# Minibinder mutations against a sigma-70 region 2 domain

The target is the RNA polymerase sigma-70 region 2 domain-containing protein from Gracilibacillus.

Target sequence: MEEFASILKEHEKMIFHLINKYQIQDIEGEFYQEGMIAVWHALQTYDQTKSKLSTYVYYCITRRFLNKIKKENSEREKFQIWFDQVTMEDIQIEDQLDVDSQLLIDIQNILSLKQWQWFVLFILRDRPVKEIADNFDVTENAVKNWGKQARPKIKLLLVEKEYL

Starting minibinder: DDDDDDDDSEEDRRRRRRRRAALFRRLIRVARSYLLRTNGGPPSIEEILAVAQRLFFLVMFLLNGIDGEDEEEDRARRRARRR

Predicted complex (target, then binder):
Amino acid sequence: MEEFASILKEHEKMIFHLINKYQIQDIEGEFYQEGMIAVWHALQTYDQTKSKLSTYVYYCITRRFLNKIKKENSEREKFQIWFDQVTMEDIQIEDQLDVDSQLLIDIQNILSLKQWQWFVLFILRDRPVKEIADNFDVTENAVKNWGKQARPKIKLLLVEKEYL
Amino acid sequence: DDDDDDDDSEEDRRRRRRRRAALFRRLIRVARSYLLRTNGGPPSIEEILAVAQRLFFLVMFLLNGIDGEDEEEDRARRRARRR
Repeated sequence: MEEFASILKEHEKMIFHLINKYQIQDIEGEFYQEGMIAVWHALQTYDQTKSKLSTYVYYCITRRFLNKIKKENSEREKFQIWFDQVTMEDIQIEDQLDVDSQLLIDIQNILSLKQWQWFVLFILRDRPVKEIADNFDVTENAVKNWGKQARPKIKLLLVEKEYL
Repeated sequence: DDDDDDDDSEEDRRRRRRRRAALFRRLIRVARSYLLRTNGGPPSIEEILAVAQRLFFLVMFLLNGIDGEDEEEDRARRRARRR
């Protein structure tokens, strides 16, 4: 038991090393999770007559990471093609607009005025924080704080109302 | 009785993809509704898709546990590009 936990802890540093090596923005933690899966799989398939364990584990993590990077790039391309194909039908579908409009109404109702202004300008209108800050005569950090406070409120709304 | 680590993983990927597609289609309709109310007329397809995509990435970031620090790094990259 401690032997397995020790081995995982040892390879955790290797996982973080490889995330840094490939300059992966592991925002979702999915690469960390894939790294742990690679370690587990490597331990099940390791053949000590062919290599050292650390060498084999490093190879397994590397292959899995490169494979995932390749899949994510392909999924972006497929998403863009699908995106281009799907929109005319969805845009022309009349209405359930009242239900779909309710998401933004609910977001507006849970946010303060400043947080709502951040959401509209930064998210919906894609304005940079510097422009927003200049417009309201505040610091960029103030605008970032509006967003920092808004995000957990929006997340809670999305979860509680099952908008997904 | 078995199963299914491989099938669960593949099935989980398909399920996530279907959920993302359904979410994005919903966000297209949200974006259109927003732009109709705020622009006072029919928005272009490009406007609708741009808003929908930004909403989609916000939702994906929020639900996957991404904090505001990653947003600040993304903004820093955008500032660097504006030079």

Every structure and effect below was computed, by modelling the complex and scoring its interface; nothing was measured.

## F57E

The first mutant changed the starting design at one position in helix 2, F57E. It was predicted to bind about as well as the start, which stayed the running best. Neither F57 nor E57 held a steady contact with the target in these models, which probably explains the small effect. The pose shifted a little, with the binder's R79 now packing on target D126 and P128.

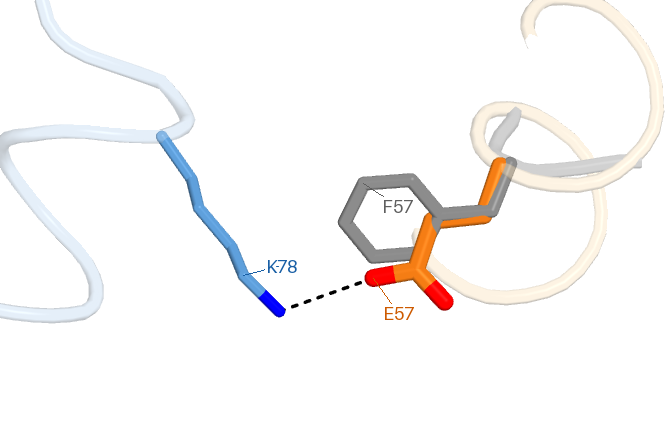
F57E, with the old side chain in gray, the new one in orange and target residue K78 in blue. Only one of the repeated predictions is pictured each time, with dashes for its possible hydrogen bonds; the text follows the consensus of the predictions, so the two can differ.

## R54K

R54K, also in helix 2, was tested on the starting design. It was predicted to impair binding severely, and the running best was unchanged. R54 had hydrogen-bonded through its side chain to the backbone of target I123 and L124, while packing on I123 and D126. K54 kept only the packing on D126. Both side chains are positively charged, so charge alone was probably not enough here; arginine can form more hydrogen bonds than lysine.

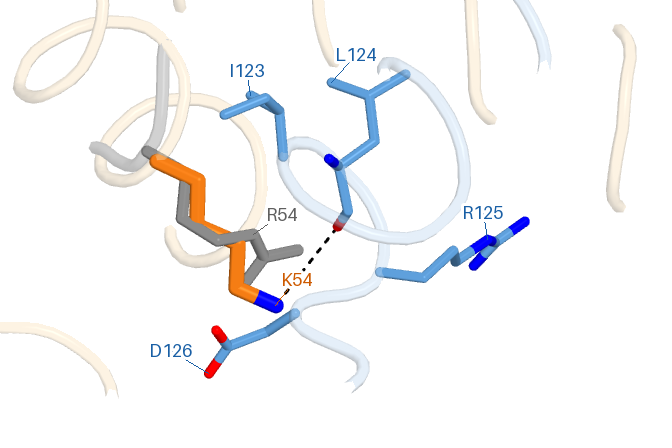
R54K beside target residues I123, L124, R125 and D126.

## R17E

R17E reversed a charge in helix 1 of the starting design. Predicted binding was essentially unchanged, and the start remained the running best. Neither R17 nor E17 touched the target steadily, so the position probably lies outside the working interface. Elsewhere, the binder's R79 came to pack on target D126 and P128, and R82 formed a salt bridge with D126.

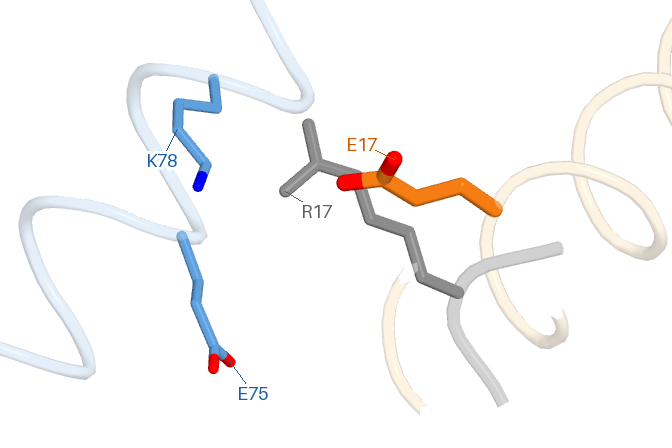
R17E, with target residues E75 and K78.

## D67S

D67S fell in the loop between helices 2 and 3 of the starting design. The mutant was predicted to bind better, and it became the running best. The contacts do not explain this directly, since neither D67 nor S67 reached the target. The pose did shift: the binder's F61 now packed on target R76 and R32 on V99, while A21 lost its packing on W82 and R29 its salt bridge with D100.

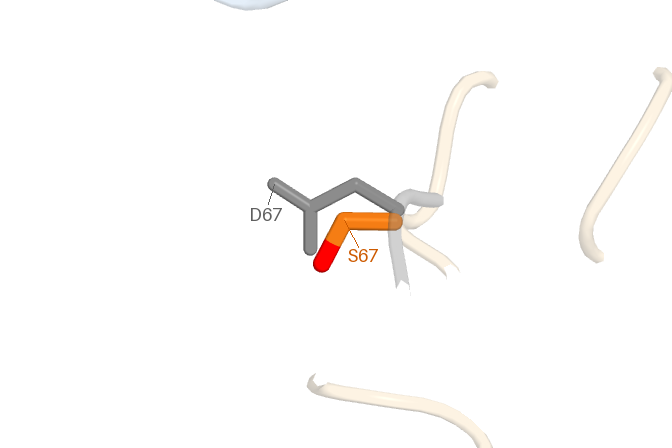
D67S, with the old binder laid onto the new pose and no target residue close enough to be drawn.

## Y34V

Y34V was made in helix 1 of the running best, which now carried S67. It was predicted to diminish binding greatly, so the running best stood. Y34 had packed on target L104 and L124 and hydrogen-bonded to R125. Valine is smaller and has no hydroxyl, so it could not make that hydrogen bond. The model could not place the mutant reliably, so its new contacts are unknown.

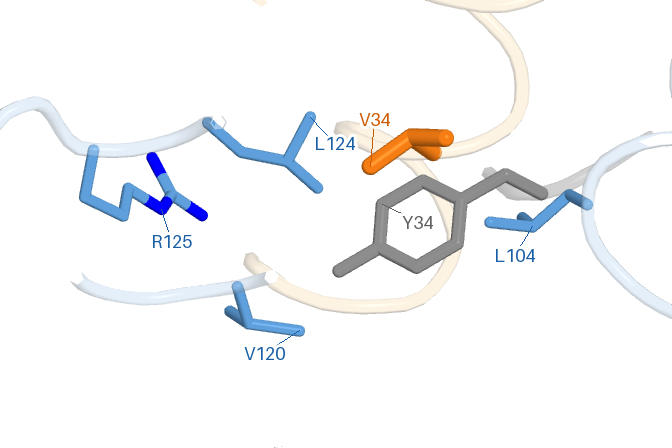
Y34V near target residues L104, V120, L124 and R125.

## F61S

F61S replaced a helix 2 aromatic in the running best. This mutant was predicted to bind worse, and the running best did not change. F61 had packed on target R76; S61 made only a marginal contact with R151. The likely reason is the loss of a large aromatic surface that a small polar side chain cannot replace. The pose also moved, restoring the salt bridge from R29 to D100 but losing the packing of I45 on M88.

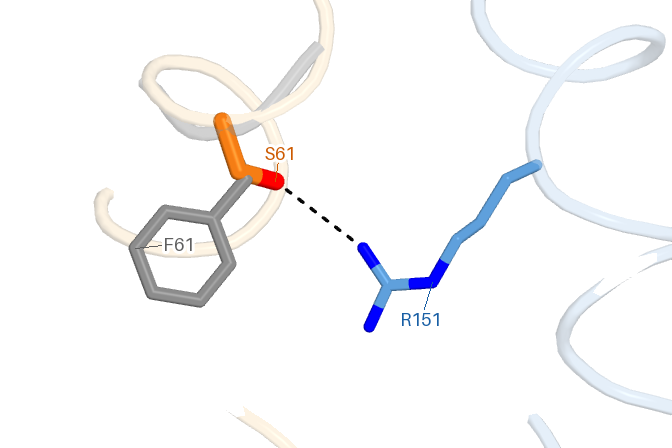
F61S and target residue R151, with the old binder laid onto the new pose.

## V30P/R54D/V59A/E71G

Four mutations went into the running best together: V30P in helix 1, R54D and V59A in helix 2, and E71G in helix 3. The combination was predicted to impair binding severely, and the running best was kept. V30 had packed on target D100, L103 and L104, R54 had held I123, L124 and D126, V59 had packed on L158, and E71 had formed a salt bridge with R151. No replacement could be placed with confidence. Proline tends to disrupt helices, which may have contributed, but the test cannot assign blame to any one mutation.

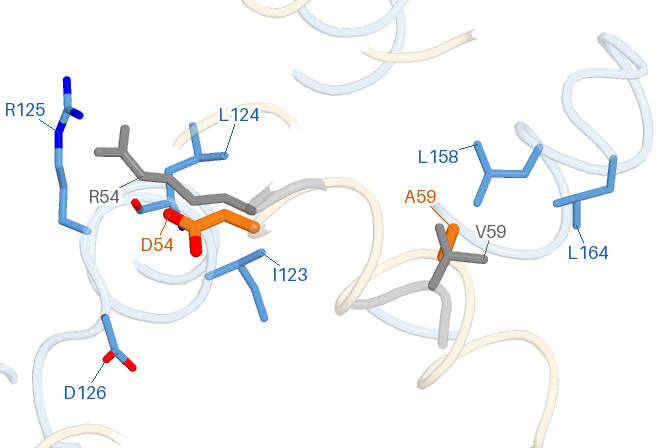
R54D and V59A, with target residues I123, L124, R125, D126, L158 and L164.

## R25H

R25H was a single change in helix 1 of the running best. It was predicted to diminish binding, and the running best stayed in place. R25 had made only a slight contact with target E94, and H25 made no steady one. Histidine is shorter and usually less positively charged, so it probably suits an acidic neighbor less well. With so little contact to lose, though, the explanation is incomplete.

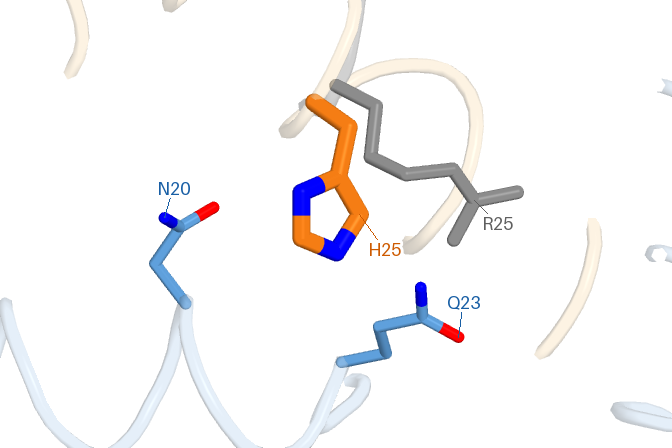
R25H with target residues N20 and Q23, the old binder laid onto the new pose.

## R26Y/I45E/L58F/G68L

This mutant of the running best combined R26Y in helix 1, I45E and L58F in helix 2, and G68L at the start of helix 3. Together they were predicted to boost binding, and the mutant became the running best. R26 had formed a salt bridge with target D100, hydrogen-bonded to the backbone of Y163 and packed on Y163. Y26 gave up the polar contacts but packed on L103 and Y163. F58 kept the packing on F119 and I123 and added I154. L68 packed on G147, K148 and R151, where G68 had barely reached R151. E45 lost most of the packing I45 had on M88. Added nonpolar and aromatic surface may account for the gain, but the four were not separated.

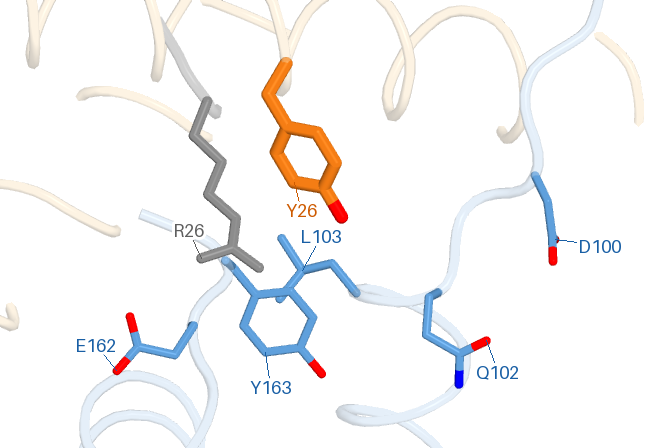
R26Y with target residues D100, Q102, L103, E162 and Y163.

## R29V/N39D/I66V/E71Q

R29V and N39D in helix 1, I66V in the loop and E71Q in helix 3 were added to the new running best. The mutant was predicted to bind worse and was not carried forward. There were local gains: V29 packed on target V99, and D39 formed a salt bridge with R125. Against them, V66 lost both the packing on R76 and the backbone hydrogen bond to R151, and Q71 lost the salt bridge with R151. Glutamine is uncharged and cannot form that salt bridge, a plausible part of the loss, though the mutations were not tested apart.

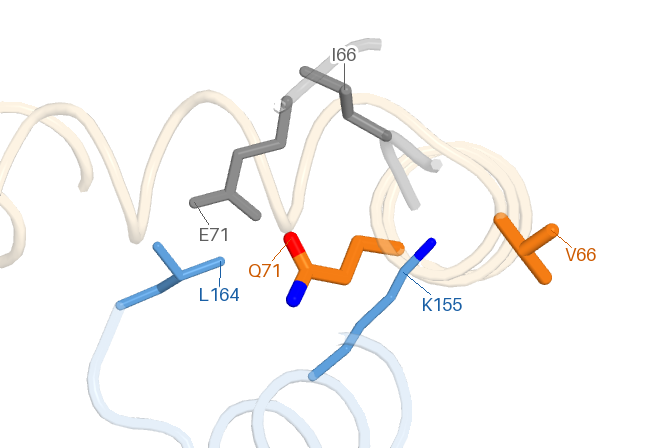
I66V and E71Q with target residues K155 and L164, the old binder laid onto the new pose.

## Q53F/F57M/F58W/R75K

The running best next received Q53F, F57M and F58W in helix 2 and R75K in helix 3. Binding was predicted to be greatly impaired, and the running best held. F53 packed on target F79 and W82, and W58 kept the contacts of F58 while adding W118. M57, however, lost the packing on F79, Q80 and F83. K75 lost its packing on F122 and I123, hydrogen bonds to their backbone and a salt bridge with D126. More aromatic surface evidently did not offset the other changes, whose separate effects are unknown.

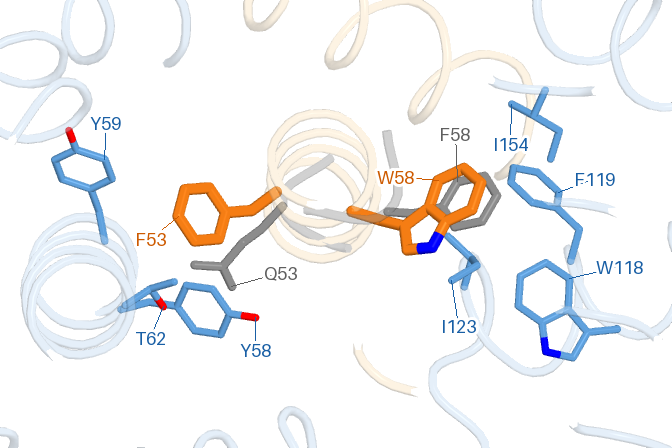
F58W and Q53F with target residues Y58, Y59, T62, W118, F119, I123 and I154, the old binder laid onto the new pose.

## Y34M

Y34M returned to the helix 1 tyrosine, alone on the running best. It was predicted to bind worse, leaving the running best as it was. M34 still packed on target L104 and L124, but the hydrogen bond to R125 was gone. Methionine has no hydroxyl, so the loss of that polar contact is the likeliest reason.

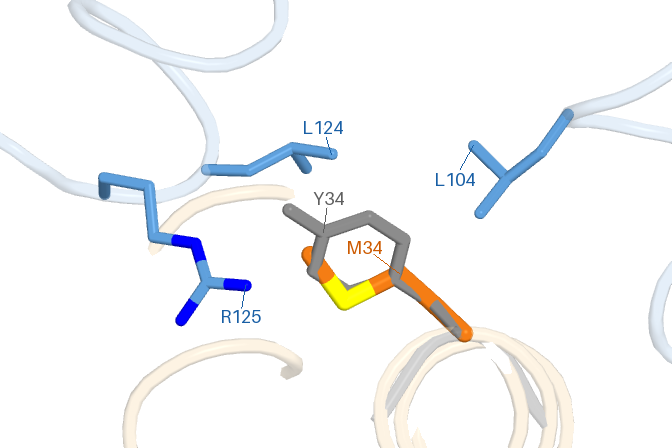
Y34M with target residues L104, L124 and R125, the old binder laid onto the new pose.

## A21S/Y26V/Q53F/L62W

A21S and Y26V in helix 1 and Q53F and L62W in helix 2 were made together on the running best. The mutant was predicted to bind far worse, and the running best was retained. S21 still only grazed the target. V26 kept Y163 but lost L103, while F53 packed on Y59, F83 and I91. W62 exchanged I154 and K155 for W118 and F122, keeping R151. The bulkier side chains may have fitted poorly, since the pose shifted and F24 lost its packing on F83, but no single mutation can be blamed.

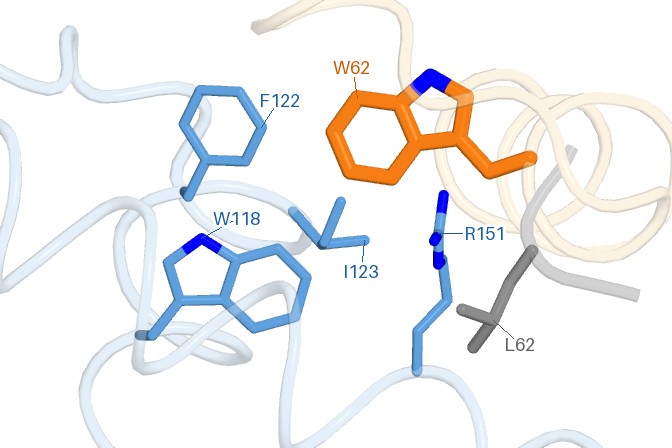
L62W with target residues W118, F122, I123 and R151, the old binder laid onto the new pose.

## R20K/V59E/E69Q/D70Y

This mutant of the running best carried R20K in helix 1, V59E in helix 2, and E69Q and D70Y in helix 3. It was predicted to impair binding severely, so the running best remained. K20 kept the packing on target F79 but lost W82. E59 still touched L158, Q69 touched nothing steadily, and Y70 gained N73. A charged glutamate is a poor match for nonpolar L158, which may have contributed within the group.

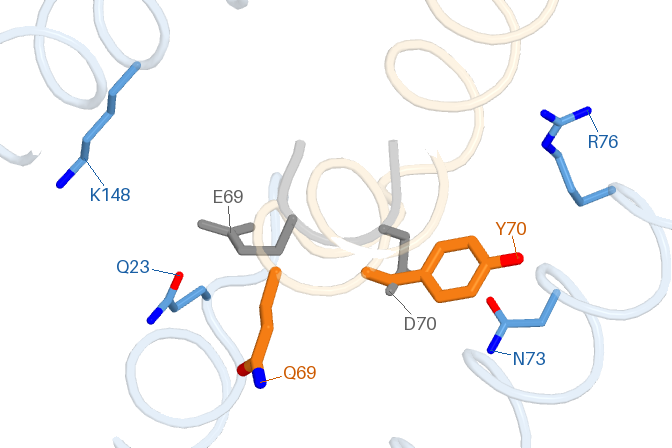
E69Q and D70Y with target residues Q23, N73, R76 and K148.

## L55K/F57L/F58Y/R79K

L55K, F57L and F58Y in helix 2 were joined with R79K in helix 3 on the running best. The mutant was predicted to bind far worse and was not kept. L55 had packed on target L124, F57 on F79, Q80 and F83, and F58 on F119, I123 and I154. R79 had packed on D126 and P128, with a salt bridge and backbone hydrogen bond to D126. None of the new side chains was placed reliably. Lysine's charge suits nonpolar L124 poorly, one possible cause among four.

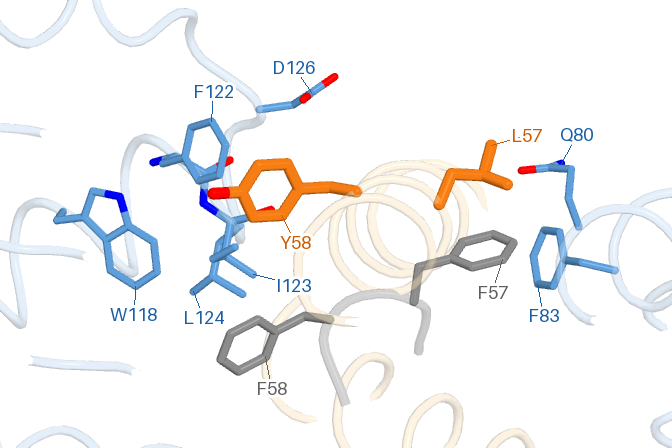
F58Y and F57L with target residues Q80, F83, W118, F122, I123, L124 and D126, the mutant laid onto the earlier design's pose.

## The overall best

The best design was the R26Y/I45E/L58F/G68L mutant, which also carries D67S. It was predicted to bind far better than the start, with a confidently modelled interface.

Final sequence: DDDDDDDDSEEDRRRRRRRRAALFRYLIRVARSYLLRTNGGPPSEEEILAVAQRLFFFVMFLLNGISLEDEEEDRARRRARRR

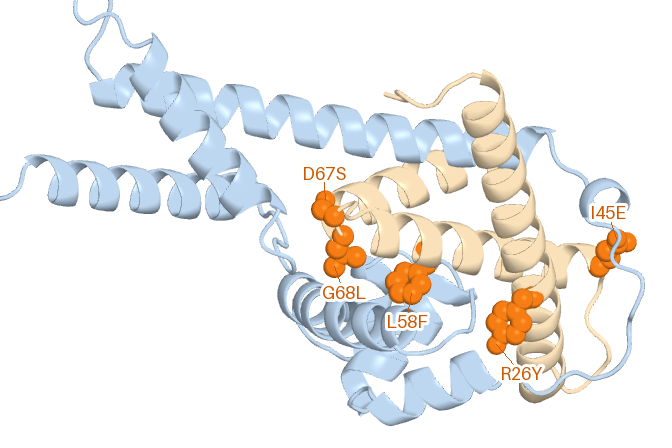
The whole final complex, with the target in pale blue, the binder in pale orange and the side chains that differ from the start as orange spheres.

## What this target wants from a binder

The clearest lessons come from single mutations. At position 34, the predictions favor tyrosine, which packs on target L104 and L124 and hydrogen-bonds to R125; methionine kept the packing and still lost ground. At position 54 they favor arginine, whose side chain reaches the backbone near L124, over lysine. Position 61 favors phenylalanine over serine, and position 25 arginine over histidine, though the contacts explain the latter less well. Serine is favored over aspartate at 67, for reasons the contacts leave open.

Other lessons are tentative, because mutations came together. Helix 2 appears to want nonpolar side chains at 55, 58, 59 and 62, facing L124, F119, I123, I154 and L158. Phenylalanine at 58 belonged to the best design, while tryptophan and tyrosine appeared only in groups predicted to do worse. Tyrosine at 26 and leucine at 68 also came with the winning group. Glutamate at 71 can pair with R151, and arginines at 75 and 79 with D126; their replacements all sat in losing groups.

The predictions advise against trading arginine for lysine at 54, removing the tyrosine at 34, or assuming that extra aromatic bulk helps, as at 53 and 62. Position 17 tolerated a charge reversal. Position 57 tolerated glutamate in the starting design, where it made no steady contact, but it packs on F79, Q80 and F83 in the final one, so that tolerance may not carry over.